Student: The target is a Glyoxalase/Bleomycin resistance protein/Dioxygenase superfamily protein from Roseovarius tolerans.

Target sequence: MLTFDPEQFRFHHIGVACRRIECEQRGWAALGYAPEGARFEDPLQGVAGIFMKGSGPRVELLEELPGSETLTPFLEVGTKMYHQAFEVPDLDRGMAHLQHYRAKALSPPKPAVAFGGRRVVFLMLPTRLIAELIEME

Starting minibinder: SRIARARSVVKEFYRKDPGNVRGLMSAIALLIAAMPAKGSPGESEEEALERFDRQFAAYHRAQKLAEEGITEEELDAILDEIEQ

Structure prediction before any mutation:
């Protein structure tokens, strides 16, 4: 059995909860960030989003779709940058690796529109960081 | 405090729609995320990990109860357990 190499986790983005993407984009644009790709909507996740790229880490700006409250908890407590995401070649092995280090999956893996239907999963580390794993192509 | 606000958000979700399991669980996860990774000054690293394990055991119990129709008393007990 191949051991999982932690260097296989490839940073992808920081997730940013916001009320309106348009307003949030202006703030990131002032820092020299520009849109990366088109706005997407993901009814399964309850969000709309857009990626932005600049001189720092890629960000994923996320707002709630109408009727969704999936981001409300973060917005209410003031947590804007609420997760960090990493691509991994084998999602199940990446999950098992983090769980060996006592991370807890928040839910089962689900397909994500942002990644063309590739599966994602959110885990909380014992240090309370929320990590997202993204299944590679 | 941030913890008190996070608890208030959980209760607000419950009162608005007790059947919104996804929203309620997202709010409970945020409460756990707001808890300190190390509790008291005398808490060992392993004790902190065990406390984290217990918090997530409570999280999973809340999910099962919410899928069946969690009561406010059951929710309060879950939240009290998490905040220990």
């Amino acid at each position: 059995m191949l051991t999982f190499d932690p260097e296989q986790f490839r940073f992808h983005h920081i997730g940013v909860a916001c009320r309106r993407i348009e307003c949030e984009q202006r703030g990131w644009a002032a820092l020299g960030y520009a849109p990366e790709g088109a706005r997407f909507e993901d009814p399964l996740q309850g969000v709309a989003g857009i990626f932005m790229k600049g001189s720092g880490p890629r960000v994923e700006l996320l707002e709630e779709l109408p009727g969704s409250e999936t981001l409300t908890p973060f917005l209410e407590v003031g947590t804007k940058m609420y997760h960090q995401a990493f691509e991994v070649p084998d999602l199940d092995r990446g999950m098992a690796h983090l769980q060996h280090y006592r991370a807890k999956a928040l839910s089962p893996p689900k397909p994500a529109v942002a990644f063309g239907g590739r599966r994602v999963v959110f885990l909380m580390l014992p240090t309370r960081l929320i990590a997202e794993l993204i299944e590679m192509e | 405090s941030r913890i008190a606000r996070a608890r208030s958000v959980v209760k607000e979700f419950y009162r608005k729609d007790p059947g919104n399991v996804r929203g309620l669980m997202s709010a409970i996860a945020l409460l756990i995320a707001a808890m300190p990774a190390k509790g008291s000054p005398g808490e060992s690293e392993e004790e902190a990990l065990e406390r984290f394990d217990r918090q997530f055991a409570a999280y999973h119990r809340a999910q099962k109860l919410a899928e069946e129709g969690i009561t406010e008393e059951e929710l309060d007990a879950i939240l009290d357990e998490i905040e220990q």

Every structure and outcome here is a computed prediction, with nothing measured in a lab.

Would a binder with Arg22→Gln and His60→Tyr bind the target less well than the starting design?

Tutor: No, it is predicted to bind better, and becomes the incumbent. In binder helix 2, Gln22 gives up arginine's hydrogen bond to the target's Leu44 backbone. In helix 3, Tyr60 hydrogen-bonds to the backbone of target Ala105, which histidine only grazed. That bond may explain the gain, though neither substitution is tested alone.

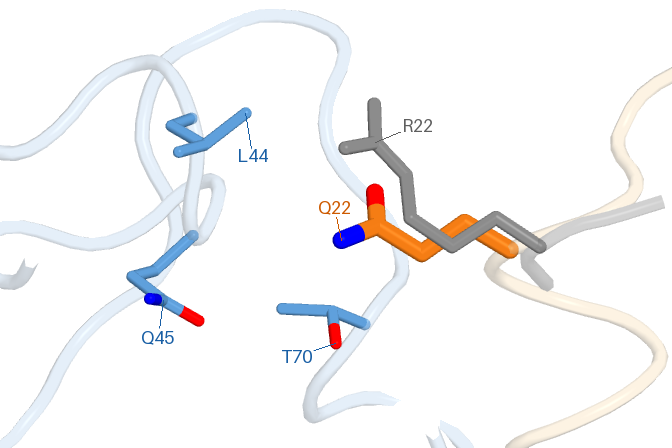
Arg22→Gln beside target Leu44, Gln45 and Thr70, with the old side chain gray, the new one orange and target residues blue. Each close-up shows one of several predicted models, with close polar atoms joined by dashes; the text follows the consensus of the predictions, so the two can differ.

Student: Does Val9→Thr with Ala29→Trp favour binding or disfavour it?

Tutor: The pair is predicted to disfavour it. Thr9 in helix 1 still meets target Pro73, though with a more polar side chain. Trp29 in helix 2 reaches target Leu106, Phe122, Met124 and Ile130, far beyond alanine, but binder Ser26 loses its hydrogen bond to the target's Thr70 backbone. The bulky ring may shift the helix.

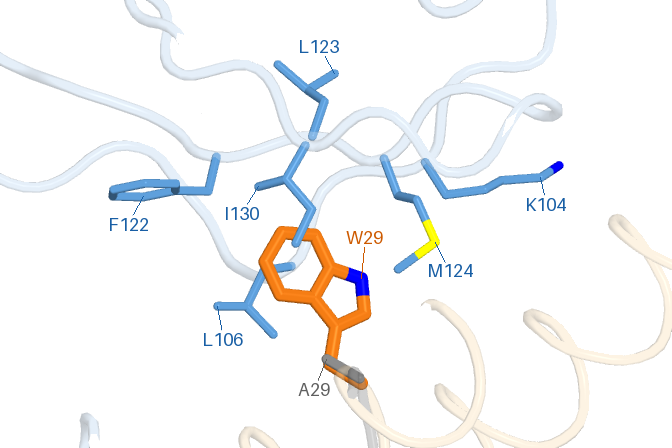
Ala29→Trp near target Leu106, Phe122, Met124 and Ile130.

Student: If Phe13→Ile and Ala37→Val were made, would binding suffer?

Tutor: No, predicted binding actually improves, and both are carried forward. In helix 1, phenylalanine spanned target Glu69, Thr72 and Pro73, whereas Ile13 rests on the proline. Val37, in a loop, keeps alanine's contact with target Thr127, and binder Ser26 settles against target Thr70. Perhaps the smaller isoleucine lets the helices sit more snugly.

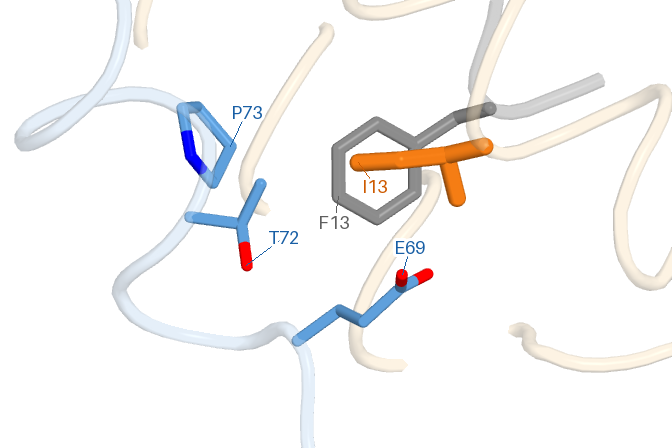
Phe13→Ile beside target Glu69, Thr72 and Pro73.

Student: Rank Gly23→Ala with Phe56→Leu against the incumbent: which binds more strongly?

Tutor: Neither; they look equivalent in the prediction, so the incumbent stays. Ala23 in helix 2 gains contact with target Glu69, while binder Asn20 loses its hydrogen bond to that residue. Leu56 in helix 3 keeps target Lys104 but lets go of Leu106 and Met124, at surprisingly little apparent cost.

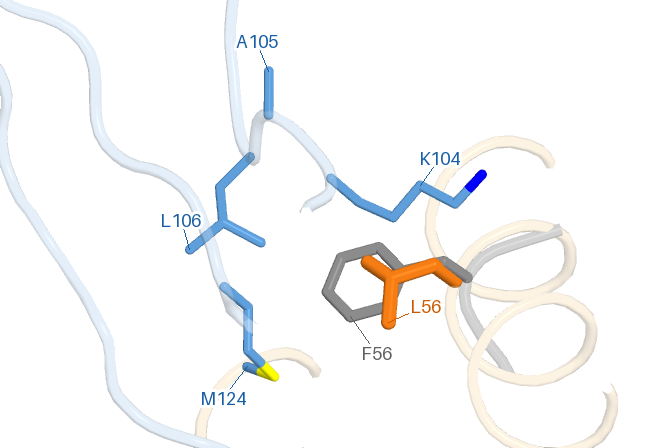
Phe56→Leu near target Lys104, Leu106 and Met124.

Student: Would you expect Glu46→Tyr and Tyr59→Phe to destabilise the complex?

Tutor: No, its predicted stability stays about the same, and neither is kept. In helix 3, Tyr46 gives up the salt bridge to target Arg102. Phe59 still lies against target Leu106 but has no hydroxyl to bond to its backbone. Both polar links seem dispensable, although a new bond from binder Arg5 to the target's Glu76 backbone may compensate.

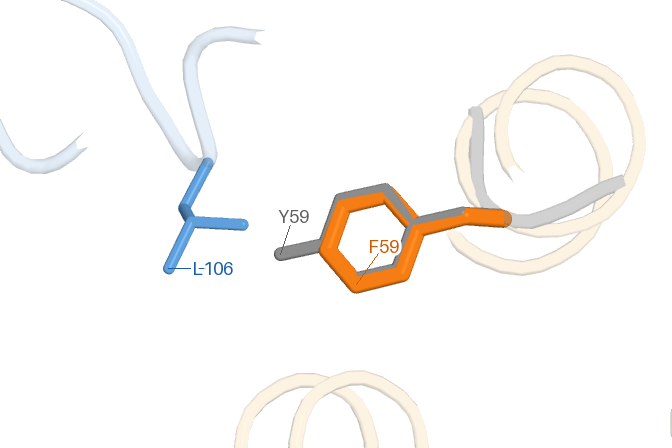
Tyr59→Phe beside target Leu106.

Student: Describe the change in predicted affinity from Gln22→Arg with Phe56→Gly.

Tutor: Predicted affinity holds steady, leaving the incumbent in place. In this design Gln22 does bond to the target's Leu44 backbone, and arginine adds a bond to the Pro43 backbone. Gly56 abandons nearly all of the ring's contact with target Lys104, Leu106 and Met124. Either the effects cancel or neither matters much.

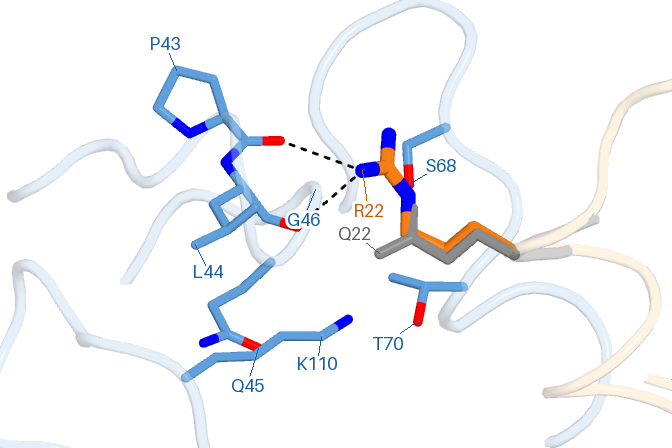
Gln22→Arg near target Pro43, Leu44, Gln45 and Thr70.

Student: Would the variant with Gly23→Asn and Ala27→Val bind less well than the incumbent?

Tutor: Yes, it is predicted to bind far less well. Asn23 makes new hydrogen bonds to the backbones of target Gly67 and Glu69, and Val27 touches target Pro73 as alanine did. But binder Ile13 leaves Pro73, and binder Asn20 and Ser26 lose existing hydrogen bonds. Larger side chains on this face of helix 2 probably push their neighbours out of place.

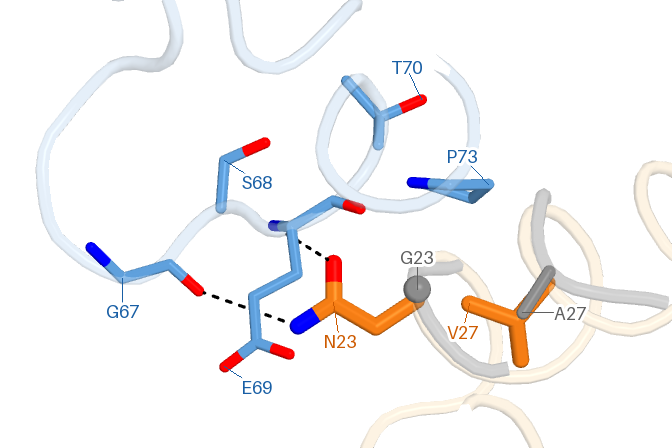
Gly23→Asn and Ala27→Val near target Gly67, Glu69 and Pro73.

Student: Do Ala33→Phe and Tyr60→Phe favour binding or disfavour it?

Tutor: They disfavour it in the prediction. Phe33 in helix 2 trades alanine's contact with target Met124 for Thr79, Arg128 and Ile130, and binder Ile32 also loses Met124. Phe60, lacking a hydroxyl, cannot bond to the target's Ala105 backbone. Crowding, the missing bond or both could be responsible.

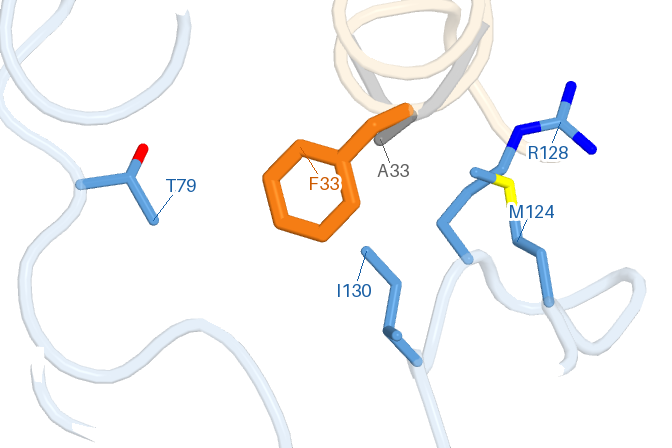
Ala33→Phe among target Thr79, Met124, Arg128 and Ile130.

Student: If Val9→Ile and Gly23→Ala were made, would binding suffer?

Tutor: No, it is expected to hold steady, so neither is adopted. Ile9 covers target Pro73 and Glu76 just as valine does. Ala23 again touches target Glu69 while binder Asn20 loses its bond there, which looks like an even exchange.

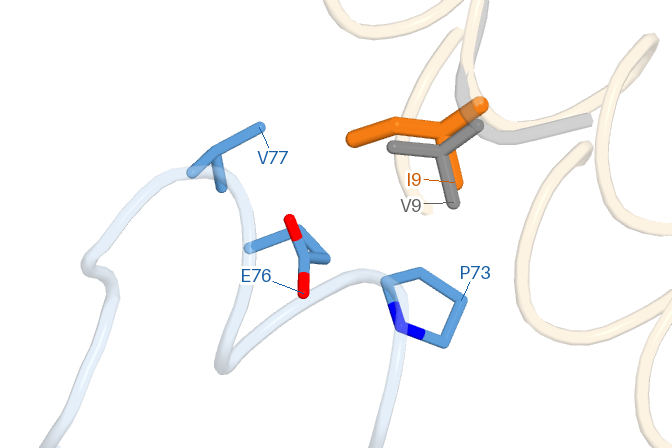
Val9→Ile beside target Pro73, Glu76 and Val77.

Student: Which binds more strongly, the incumbent or the variant with Phe52→Trp and Phe56→Asp?

Tutor: The incumbent, by a wide predicted margin. Trp52 in helix 3 retains phenylalanine's contacts with target Lys104, Met124, Leu125, Pro126 and Arg128, and bonds to the Arg102 backbone. Asp56 forms a salt bridge with Lys104 but leaves Leu106 and Met124. Binder Glu46 and Tyr60 lose their polar links, and binder Arg5 its salt bridge. Since glycine was tolerated at 56, losing that ring is an unlikely explanation by itself. A charge beside a nonpolar patch, or tryptophan's bulk, is more plausible.

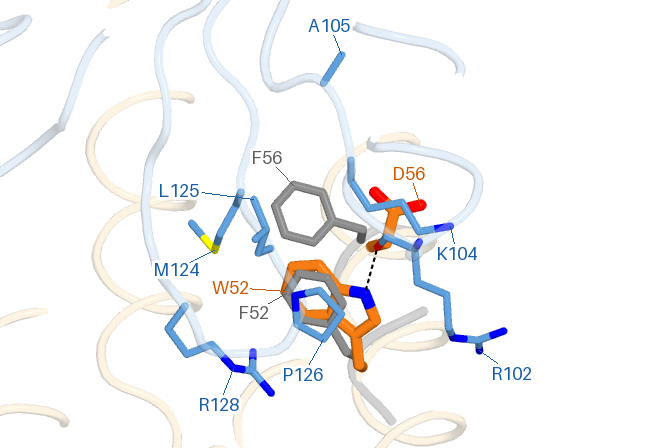
Phe52→Trp and Phe56→Asp near target Arg102, Lys104, Met124 and Pro126.

Student: Would you expect Gln22→Glu and Val37→Ile to destabilise the complex?

Tutor: No, modelled stability is about the same, and the incumbent stays. Glu22 bonds to target Ser68 instead of the Leu44 backbone, and Ile37 meets target Thr127 as valine does. Position 22 seems to accept either charge, perhaps because these target loops offer several partners.

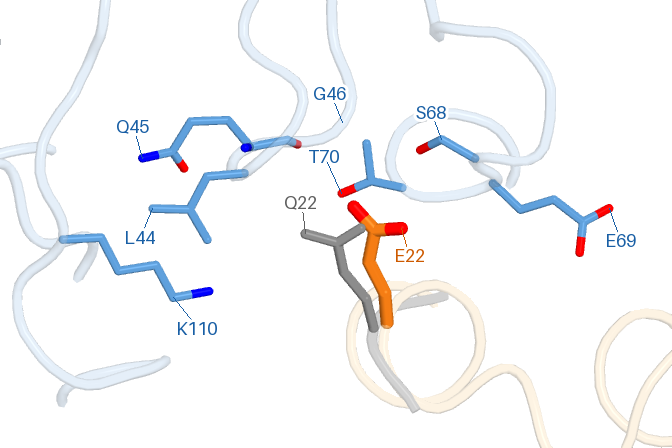
Gln22→Glu near target Leu44, Ser68 and Thr70.

Student: What happens to predicted affinity with Ala27→Phe and Gln55→Asn?

Tutor: Predicted affinity falls sharply. Phe27 lies against target Thr72 and Pro73, but binder Val9 and Ile13 lose Pro73, and binder Arg5 loses target Val77. The ring seems to wedge helix 1 away. In helix 3, the shorter Asn55 also gives up glutamine's hydrogen bond to target Arg128.

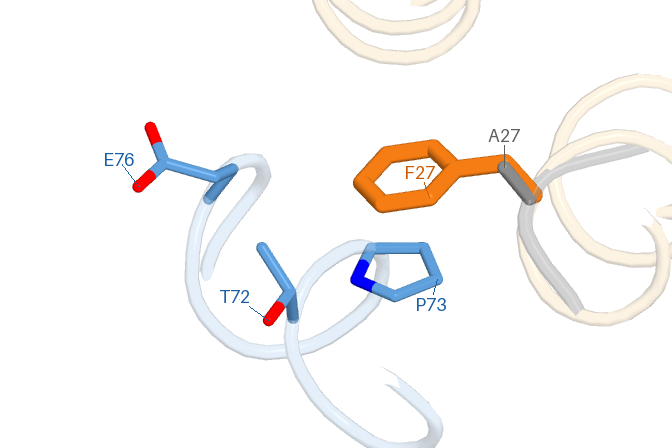
Ala27→Phe beside target Thr72, Pro73 and Glu76.

Student: Would the variant with Arg2→Gln and Ala27→Val bind less well than the incumbent?

Tutor: Yes, less well, according to the prediction. Gln2 in helix 1 exchanges a hydrogen bond to target Thr79 for contact with Val77. Val27 still touches target Pro73, and once more binder Ile13 loses that proline and binder Ser26 its bond to the target's Thr70 backbone. The repetition points to crowding at 27.

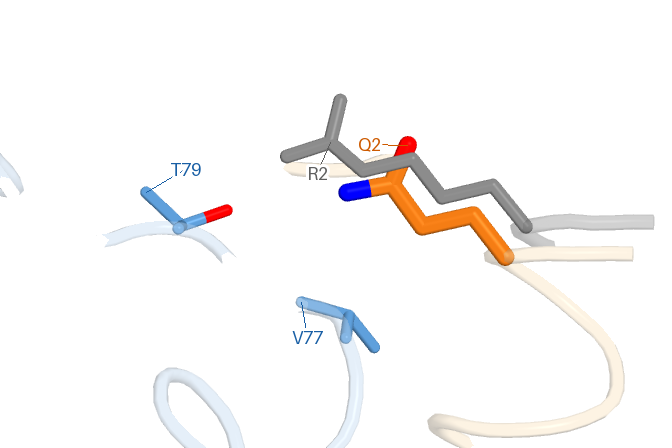
Arg2→Gln near target Val77 and Thr79.

Student: Does Arg2→Leu with Phe56→Trp favour binding or disfavour it?

Tutor: Neither, it seems from the prediction, so the incumbent remains. Leu2 also swaps target Thr79 for Val77, while Trp56 covers target Lys104, Leu106 and Met124 as phenylalanine does. Arginine's bond looks expendable, which strengthens the suspicion of Val27 in the previous step.

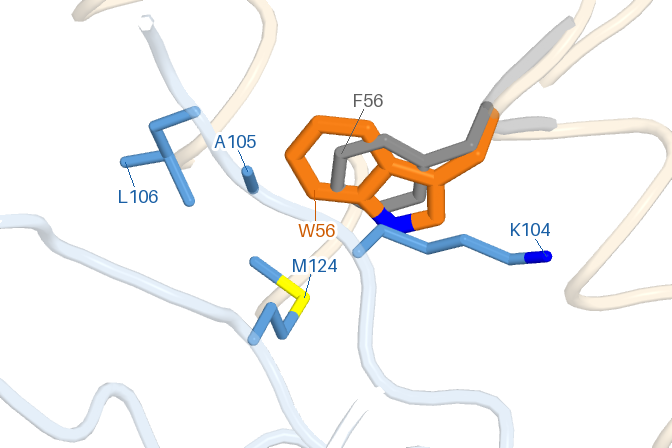
Phe56→Trp against target Lys104, Leu106 and Met124.

Student: If Ile13→Asn and Leu49→Glu were made, would binding suffer?

Tutor: Yes, predicted binding suffers. Asn13 only brushes target Pro73, where isoleucine sat firmly. Glu49 in helix 3 gains a salt bridge to target Arg102 but loses leucine's contact with Pro126. Both substitutions take nonpolar cover off a proline ring, and the salt bridge apparently cannot make up for it.

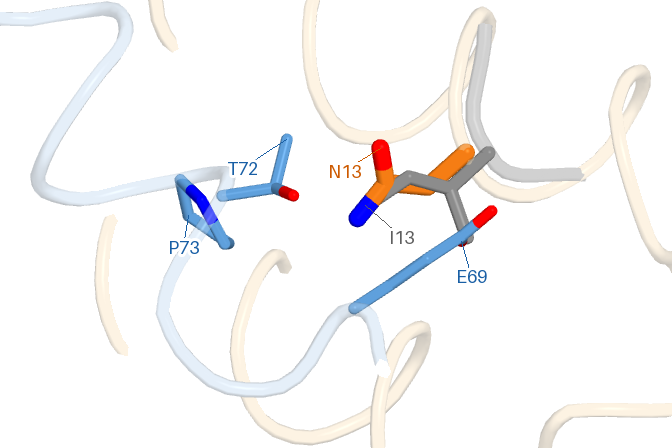
Ile13→Asn near target Glu69, Thr72 and Pro73.

Student: Rank Leu30→Ala with Ala34→Glu against the incumbent.

Tutor: The variant is predicted to bind more strongly, and becomes the incumbent. In helix 2, Ala30 keeps target Pro73 and Phe74 but releases Val77. Glu34 just grazes target Val77 and Thr79, where alanine had no steady contact. Binder Arg2 and Arg5 gain hydrogen bonds to the backbones of target Val77 and Glu76, respectively. Trimming the leucine may let helix 1 draw closer, though the glutamate could contribute too.

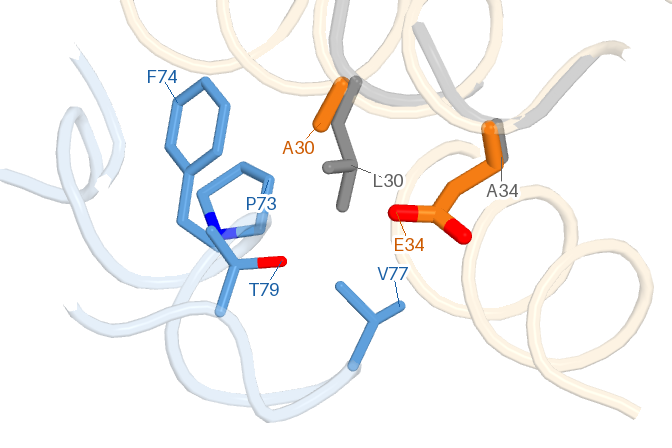
Leu30→Ala and Ala34→Glu near target Pro73, Phe74, Val77 and Thr79.

Student: Would you expect Glu46→Arg and Phe52→Gly to destabilise the complex?

Tutor: Yes, it is likely destabilised. Arg46 loses the salt bridge to target Arg102, and Gly52 vacates the patch from target Met124 to Pro126. Binder Ile32 and Pro36 also lose their backbone bonds to target Arg128. That salt bridge was lost earlier without evident harm, so the missing ring is the likelier cause, although Arg46 also introduces a like charge.

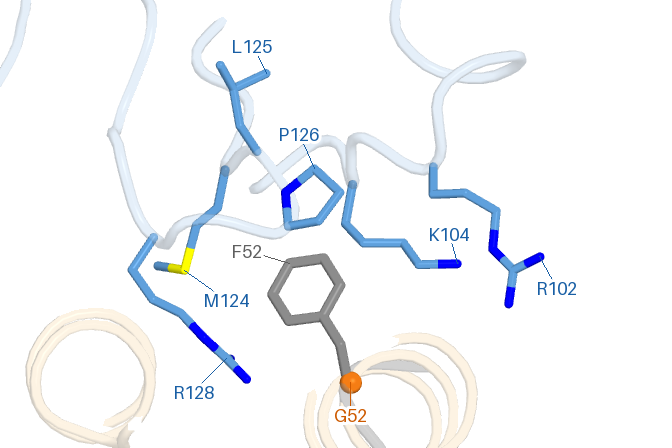
Phe52→Gly near target Lys104, Met124, Pro126 and Arg128.

Student: Describe the change in predicted affinity from Phe56→Asp with Tyr59→Asp.

Tutor: Predicted affinity falls steeply. The variant has no reliably modelled position on the target, so its contacts cannot be read. The original rings cover target Leu106, with Phe56 also reaching Met124, and two carboxylates would probably be poor partners for those nonpolar side chains.

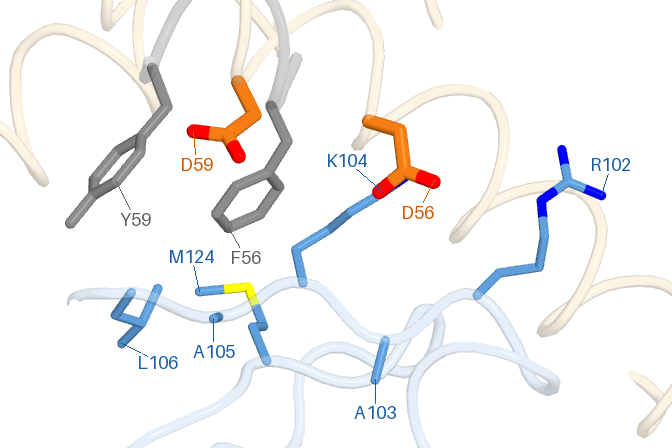
Phe56→Asp and Tyr59→Asp, overlaid on the incumbent's pose, near target Lys104, Leu106 and Met124.

Student: Would the variant with Pro36→Thr and Arg51→Val bind less well than the incumbent?

Tutor: Yes, it is predicted to bind less well. Thr36 loses proline's backbone hydrogen bond to target Arg128, and binder Val37 slips off target Thr127. Val51 in helix 3 removes a positive charge near Arg128, which might have been expected to help. Proline may hold the loop in shape, or valine may suit the helix poorly.

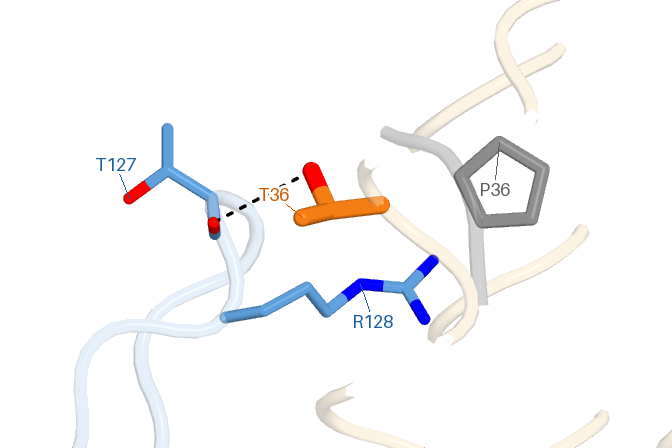
Pro36→Thr near target Thr127 and Arg128.

Student: Which design comes out best, and what does this target want from a binder?

Tutor: The best carries Phe13→Ile, Arg22→Gln, Leu30→Ala, Ala34→Glu, Ala37→Val and His60→Tyr. It is predicted to bind far better than the starting design, with a confidently modelled interface.

Final sequence: SRIARARSVVKEIYRKDPGNVQGLMSAIAALIAEMPVKGSPGESEEEALERFDRQFAAYYRAQKLAEEGITEEELDAILDEIEQ

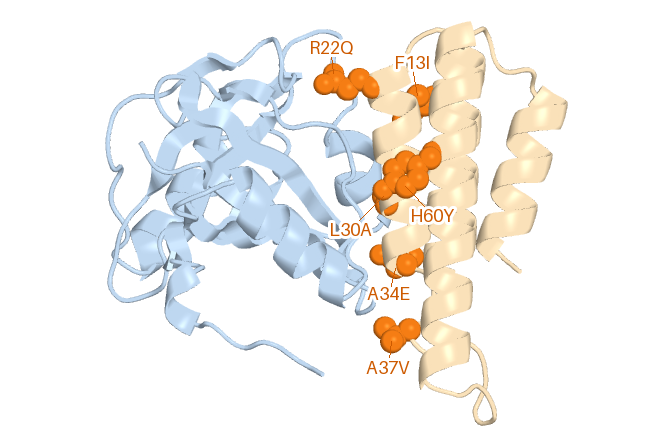
The whole final complex, with the target pale blue, the binder pale orange and side chains that differ from the start as orange spheres.

Tutor: Substitutions came in pairs, so each position's role is an inference. Around the target helix bearing Pro73, Phe74 and Val77, the predictions favour compact nonpolar binder residues: valine or isoleucine at 9, isoleucine at 13, alanine at 27 and 30, and glycine or alanine at 23. Every enlargement of Ala27 accompanies a loss, as do large rings at 29 and 33.

Along the target's Lys104, Leu106 and Met124 to Arg128, they favour binder Phe52, a nonpolar residue at 49, a ring at 59, and Tyr60 and Gln55 for hydrogen bonds. In the binder loop they favour Pro36, with valine or isoleucine at 37.

Binder positions 2, 22 and 46 look more forgiving, as does 56 while it stays uncharged. The predictions argue against aspartate at 56, against trading nonpolar cover for a salt bridge, and against bulk that gains contacts by displacing its neighbours.